The starting design was a nanobody modelled against a winged helix family transcriptional regulator from Chloroflexota, possibly just one domain of it. None of the designs described here was made or assayed; their structures and binding effects are all predictions.

Target: MECRLLAVLMRNAGEVLSRKYLMQEVWRTNFIDDTRTLEVHVCWLRKKIEEDPRRPRYLRTVRGKGYQFAIAN

Starting nanobody: QVQLQESGGGLVQAGGSLRLSCAASGSTVRDNAVTWYRQAPGKQREWVATMFPNGRLWYASSVEGRFTLSRDNAKNTVYLQMNSLKPEDTAVYYCNLIRDRINYWGQGTQVTVSS

Structure prediction before any mutation:
């Protein structure tokens, strides 16, 4: 699951991806009420890729919008 | 200025191997995530593999077990060892470095795998 989440984020690096979009692409579901699964997996992925998961360099939360992997230049 | 230069591409028969290099300047491969992408004509750019600064390696499922990332911090270079190559691996391979949330790209190196 973390590898699939990373693959979706990397394919769309620099774009802010909604929680709905991520649930659909990674878990193949329309049920937004299940966003806790996404949050848990974002936490786990940060622990594996970030030097400090509380201060992420790569996998960022965009408040009110979703998640983003790095900003494109 | 961050600059990346890919090298090592070429023509190889299916089942063969190539090693790609991504030499960086203006930033370090030790301290920044370095990613390989590839793009075949008429297709979307595809994520291949990423090395994070903490040394963790992540591979797309299509290449896992066949491709291996490594780095040489003294040469400021990341390598992609590509084994058991298939015609579907044919693409331009791009190196990417992320610093301060900005993506930097190389010019790409062509890999062609013939049957």
């Amino acid at each position: 699951m973390e590898c699939r989440l990373l693959a979706v984020l990397m394919r769309n690096a620099g774009e802010v991806l909604s929680r709905k979009y991520l649930m659909q692409e990674v878990w193949r579901t329309n049920f937004i009420d299940d966003t806790r699964t996404l949050e848990v997996h974002v936490c786990w992925l940060r622990k594996k890729i970030e030097e400090d998961p509380r201060r992420p360099r790569y996998l960022r939360t965009v408040r009110g919008k979703g998640y983003q992997f790095a900003i494109a230049n | 200025q961050v600059q990346l230069q890919e090298s090592g591409g070429g023509l190889v028969q299916a089942g063969g191997s190539l090693r790609l290099s991504c030499a960086a300047s203006g930033s370090t491969v030790r301290d920044n995530a370095v990613t390989w992408y590839r793009q075949a004509p008429g297709k979307q750019r595809e994520w291949v593999a990423t090395m994070f600064p903490n040394g963790r390696l992540w591979y797309a499922s299509s290449v896992e077990g066949r491709f291996t990332l490594s780095r040489d911090n003294a040469k400021n270079t990341v390598y992609l060892q590509m084994n058991s190559l298939k015609p579907e691996d044919t693409a331009v391979y791009y190196c990417n470095l992320i610093r301060d949330r900005i993506n930097y790209w190389g010019q790409g190196t062509q890999v062609t795998v013939s049957s």

Numbering runs sequentially along each chain, without an antibody scheme, and every swap is in the binder.

The binder sat on a largely hydrophobic patch. In CDR2, its F52 nestled among target L6, I49, Y58 and F69, while its W58 lay across target E2, C3, L6, L45, K48 and I49. Binder T35, Y37 and W47 gathered around target M10. Hydrogen bonds tied CDR1 to target R57 and Y58, and CDR2 to the backbone of target K48. CDR3 ran along the target's C-terminal stretch.

## Step 1: positions 35 and 52

T35->I / F52->H was computed to be strongly unfavorable. Binder T35 had touched target M10, and F52 had filled the hydrophobic patch. The variant could not be placed reliably, so its contacts are unknown. A smaller, more polar histidine may suit that patch poorly, though either swap could be responsible.

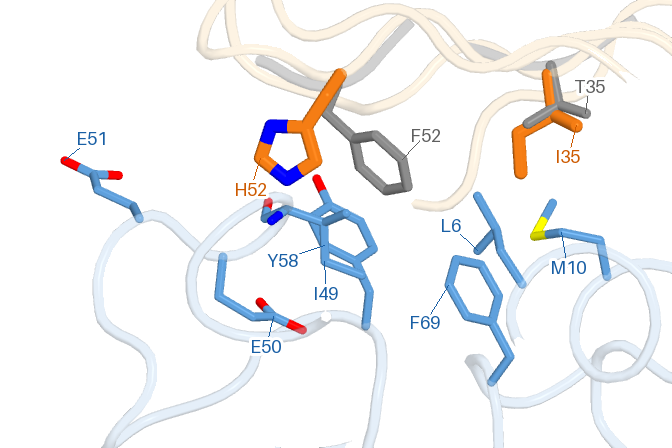
F52->H / T35->I is laid onto the earlier pose, with old side chains gray, new ones orange and target residues, including M10, I49 and Y58, blue. Throughout, dashed lines are the polar contacts of just the one model drawn; the discussion ignores those that don't recur across predictions.

## Step 2: positions 53 and 54

With P53->G / N54->D, predicted binding was weaker. Binder P53 had rested on target Y58, and N54 had hydrogen-bonded to the backbone of target K48. No dependable pose emerged. Glycine may loosen the loop, and aspartate lacks asparagine's side-chain hydrogen-bond donor.

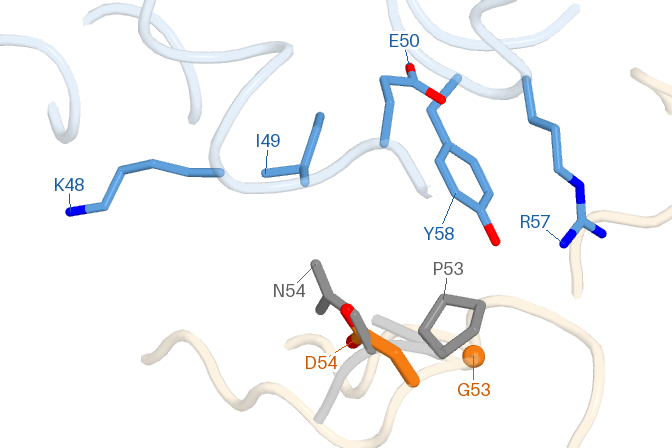
P53->G / N54->D is shown with target K48, I49 and Y58.

## Step 3: positions 32 and 104

N32->L / Y104->M made the design less likely to bind, by the model, and left its placement uncertain. Leucine cannot reproduce the hydrogen bond from binder N32 to target R57, while binder Y104 had only grazed target N73. Neither swap could be singled out.

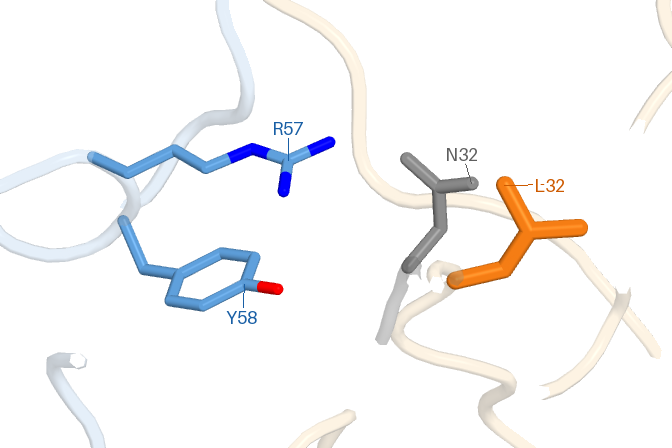
N32->L is shown beside target R57 and Y58.

## Step 4: positions 99 and 103

R99->Y / N103->F was computed to be favorable, and this variant became the current lead. Binder position 99 had no consistent contact before or after. The new F103 kept a backbone hydrogen bond to target N73, added one to target I71, and settled against target A13 and A70. Covering those alanines plausibly helped, although the swaps were not separated.

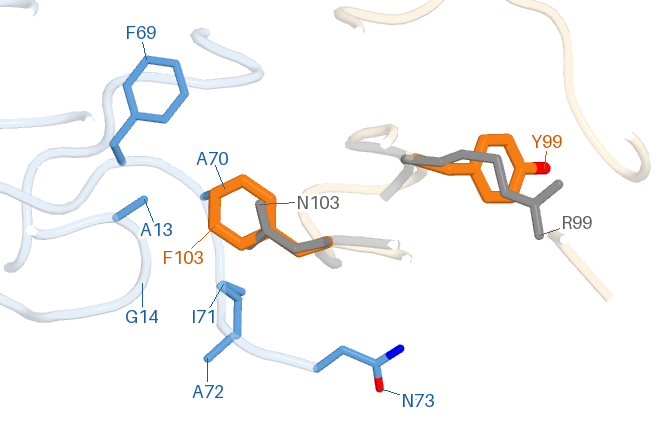
N103->F / R99->Y appears with target A13, A70, I71 and N73.

## Step 5: position 102

I102->L was predicted to be harmless but brought no gain, so it was not kept. The side chain's contact moved from target N73 to I71, apparently an even trade between similar hydrophobic residues.

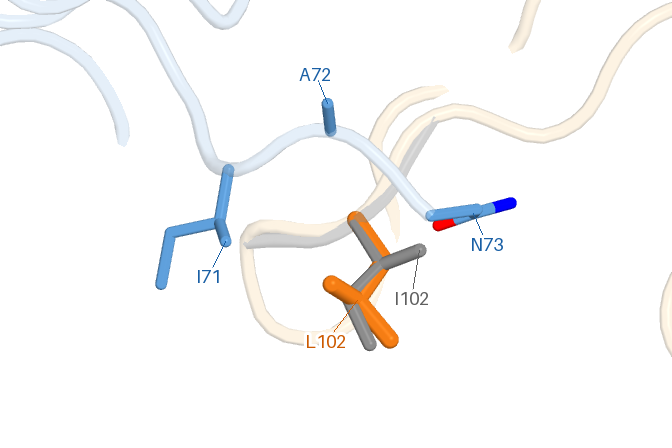
I102->L is drawn with target I71, A72 and N73.

## Step 6: positions 52 and 102

After F52->L / I102->F, predicted binding was much weaker, and the model found no convincing pose. Leucine may underfill the space binder F52 had occupied among target L6, I49, Y58 and F69. A bulkier residue at 102, beside target N73, could also have contributed.

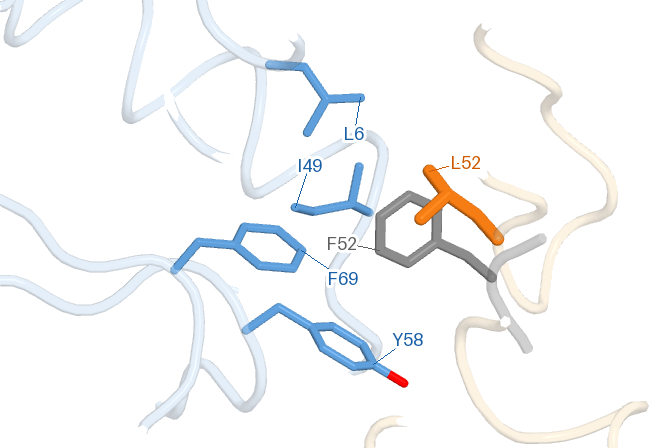
F52->L is shown among target L6, I49, Y58 and F69.

## Step 7: positions 52 and 53

F52->W / P53->I was predicted to be very harmful. Tryptophan kept the old ring's partners and also reached target M10, while residue 53 left target Y58 for E51 and R57. Binder F103 gained target F69, but binder D31 lost its bond to target R57, binder W58 lost target I49, and binder I98 lost target A70. The added bulk may have unseated the surrounding interface.

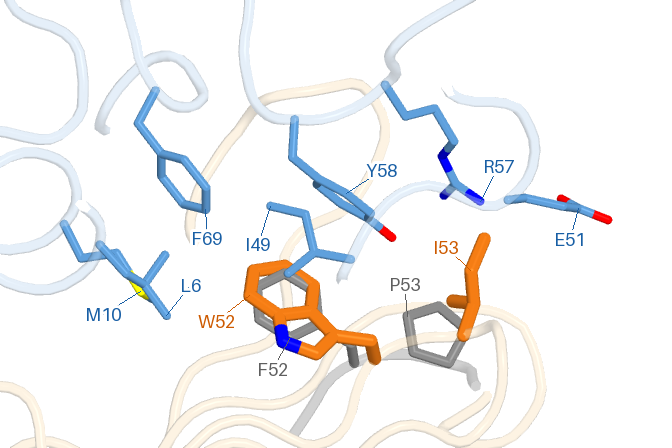
F52->W / P53->I appears with target M10, E51, R57 and Y58.

## Step 8: positions 56 and 104

R56->H / Y104->W was computed to be neutral, and the current lead stood. Histidine still leaned on target K48, losing both arginine's hydrogen bond and its like-charge repulsion, effects that may have cancelled. Binder W104 found no lasting partner.

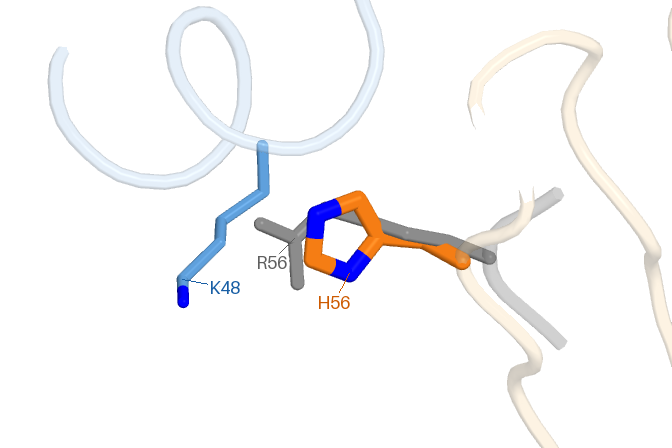
R56->H is shown beside target K48.

## Step 9: positions 32 and 56

N32->S / R56->H left predicted binding about the same and was set aside. Serine gave up the bond to target R57 and only brushed target Y58, while histidine again rested on target K48. Binder A33 lost its bond to target Y58, but new CDR3 contacts with target R57, G14 and N73 may have compensated.

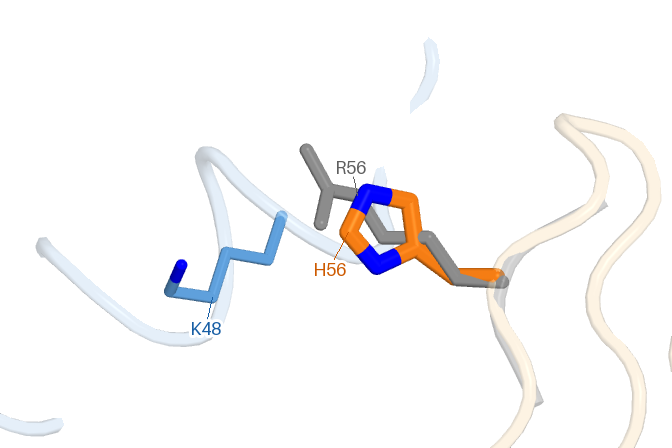
R56->H is drawn with target K48.

## Step 10: position 33

A33->M was computed to be unfavorable. Methionine retained alanine's contacts with target Y58 and extended to target M10 and F69. However, binder I98 came off target Y58, and CDR3 lost contacts at target I71 and N73. The longer side chain probably crowded that neighboring loop, outweighing its own added packing.

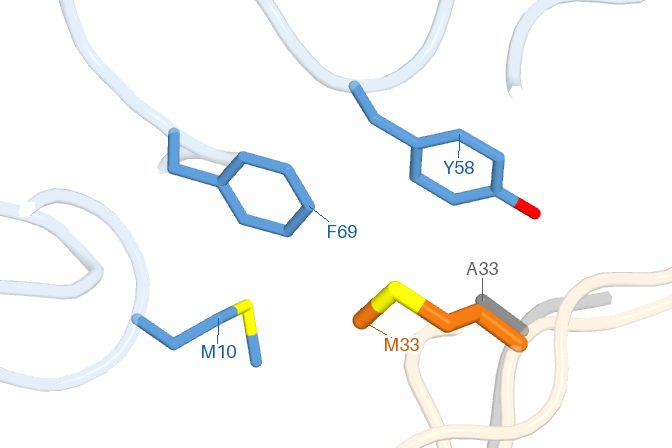
A33->M is shown among target M10, Y58 and F69.

## Step 11: positions 31 and 102

D31->E / I102->E was predicted to be harmless, without displacing the current lead. Residue 31 bonded to target R57 through its backbone, which glutamate preserved, while E102 lost touch with the target. Binder F103 gained target G14, and CDR3 shed backbone bonds to target I71 and N73 at little apparent cost.

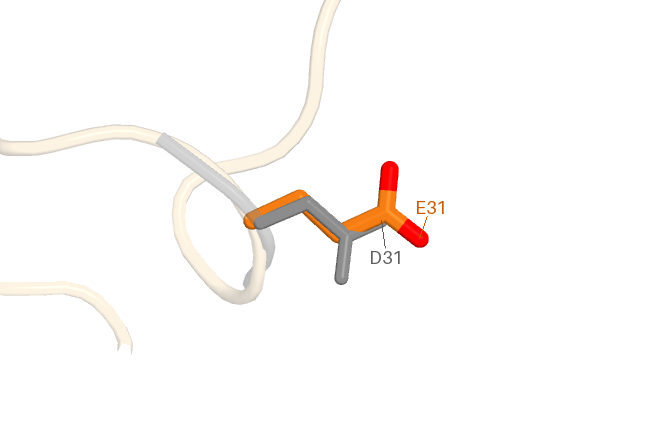
D31->E is shown with no target residue near enough to draw.

## Step 12: positions 31 and 98

With D31->E / I98->M, the design was about as likely to bind, by the model, and neither swap was kept. The backbone bond to target R57 survived again. Methionine held target Y58 and A70 but not F69, and binder F103 lost its bond to target N73. A flexible hydrophobic chain seemed an adequate substitute at 98.

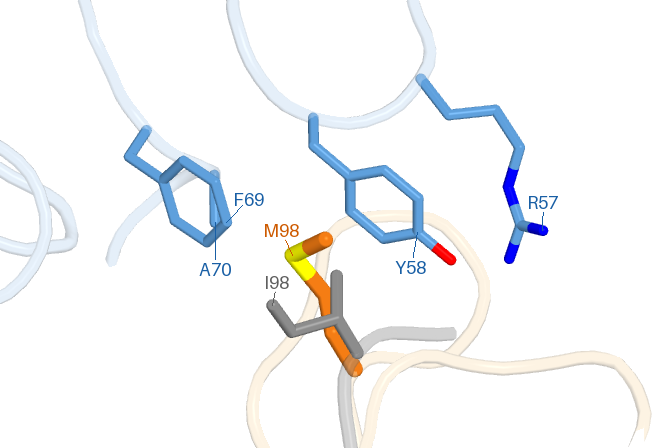
I98->M appears with target R57, Y58, F69 and A70.

## Step 13: position 104

Y104->T was computed to be neutral and was not adopted. Tyrosine had only skimmed target N73, and threonine made no persistent contact, suggesting that this side chain contributed little.

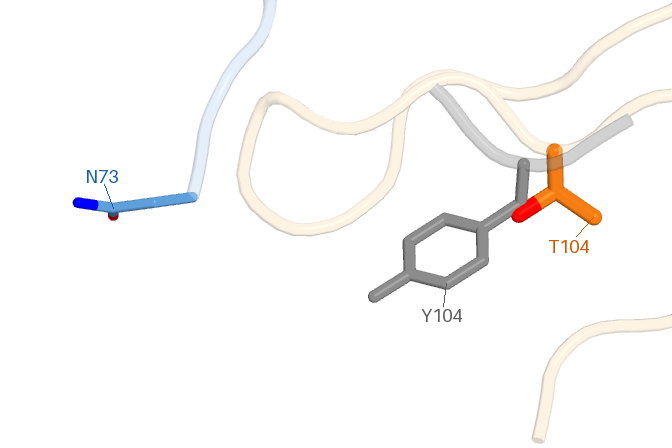
Y104->T is drawn with target N73.

## Step 14: position 58

W58->F was predicted to be helpful and joined the current lead. The smaller ring kept target L6, L45, K48 and I49 while releasing target E2 and C3. Since this swap came alone, the gain belongs to it. Phenylalanine may fit the hydrophobic surface between the helices more comfortably, even though it touches less.

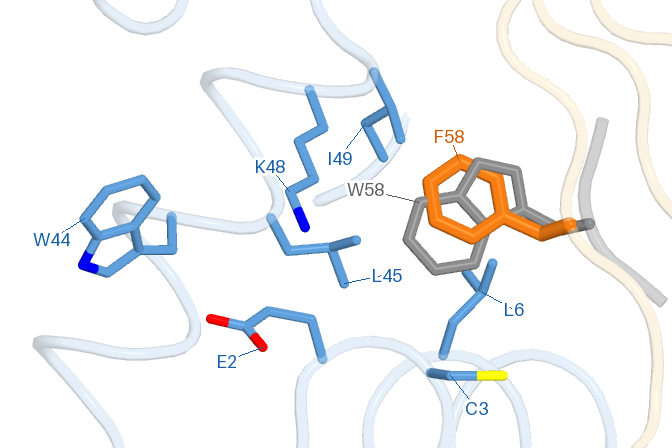
Binder W58->F is shown with target E2, C3, L6, L45, K48 and I49.

## Step 15: positions 52 and 103

F52->L / F103->Y made the design far less likely to bind, by the model. Leucine retained only target I49, and binder W47, P53 and N54 lost contacts with target L6, Y58 and K48, respectively. Tyrosine still covered target A13 and A70, so the shrunken side chain at 52 is the likelier cause.

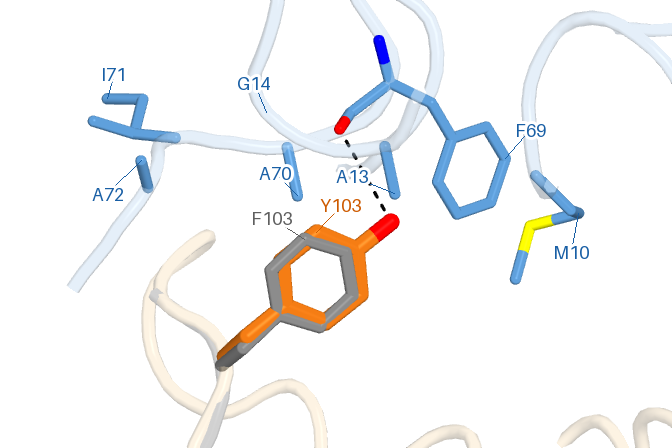
F103->Y appears with target A13, F69, A70 and I71.

## Step 16: position 98

With I98->K, predicted binding was weaker. Lysine kept target A70 but lost target Y58 and F69. Binder Y37 also stopped packing against target M10, and binder R101 lost its backbone bond to target I71. A positive charge probably suits this nonpolar spot poorly, given that uncharged methionine was tolerated.

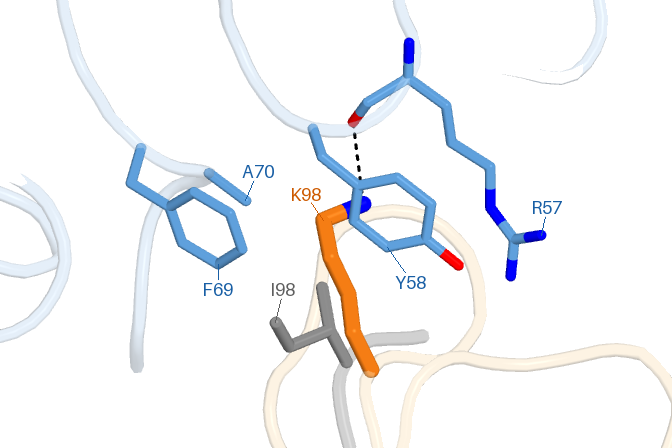
I98->K is shown with target R57, Y58, F69 and A70.

## Step 17: positions 52 and 53

F52->V / P53->Y was computed to be highly unfavorable. Valine reached only target I49, tyrosine lay against target E50 and E51 instead of Y58, and binder N54 lost its bond to target K48. Together, the swaps seem to have pulled CDR2 off much of the hydrophobic patch.

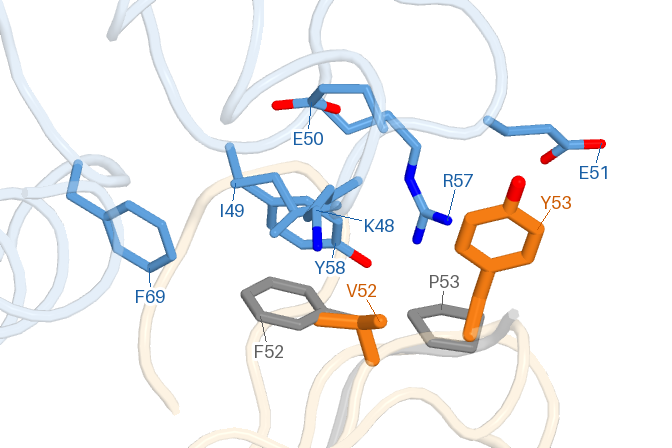
F52->V / P53->Y is drawn with target I49, E50, E51 and Y58.

## Step 18: positions 59 and 98

With Y59->M / I98->L, predicted binding was stronger, and both swaps entered the current lead. Binder residue 59 merely grazed target C3 in either form. Leucine held target Y58 and A70 but lost F69, and binder R101 lost its backbone bond to target I71. These contacts do not explain the gain, and neither swap can be credited alone.

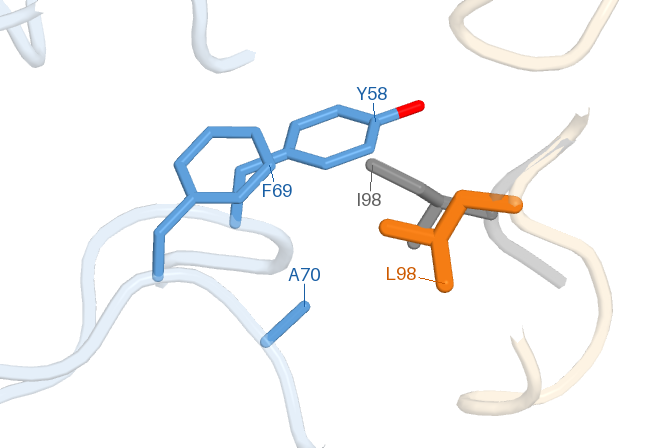
I98->L is shown beside target Y58, F69 and A70.

## The resulting design

The best design came from step 18 and carried W58->F / Y59->M / I98->L / R99->Y / N103->F. Its predicted binding was much stronger than the starting design's, with moderate confidence in the modelled interface.

Final nanobody: QVQLQESGGGLVQAGGSLRLSCAASGSTVRDNAVTWYRQAPGKQREWVATMFPNGRLFMASSVEGRFTLSRDNAKNTVYLQMNSLKPEDTAVYYCNLLYDRIFYWGQGTQVTVSS

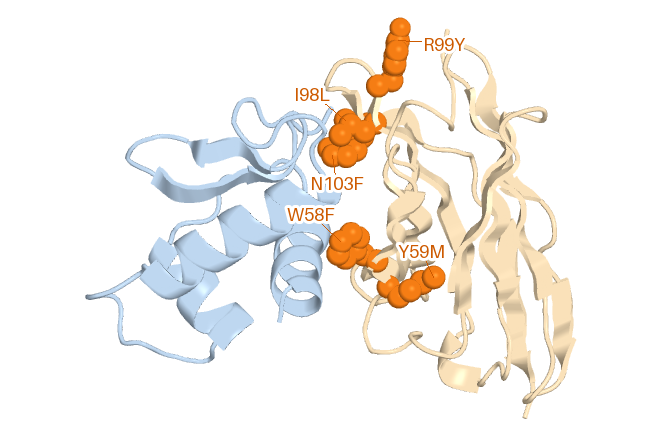
The whole final complex shows the target in pale blue, the binder in pale orange and the changed side chains as orange spheres.

## What this target wants

The predictions favor closely fitted hydrophobic side chains over the patch around target L6, I49, Y58 and F69. On the binder, that means phenylalanine at 52 and 58, an uncharged hydrophobic residue such as leucine at 98, and probably phenylalanine at 103, against target A13 and the C-terminal stretch. They also favor keeping binder A33 small and retaining binder P53 and N54, which met target Y58 and K48. Binder T35, Y37 and W47 complete the interface around target M10.

Binder positions 31, 56, 102 and 104 accepted some swaps without predicted benefit. The changes to avoid are bulk at 33, a positive charge at 98 and, above all, replacing F52. Every variant lacking that phenylalanine was computed to be strongly unfavorable, though each also carried a second swap.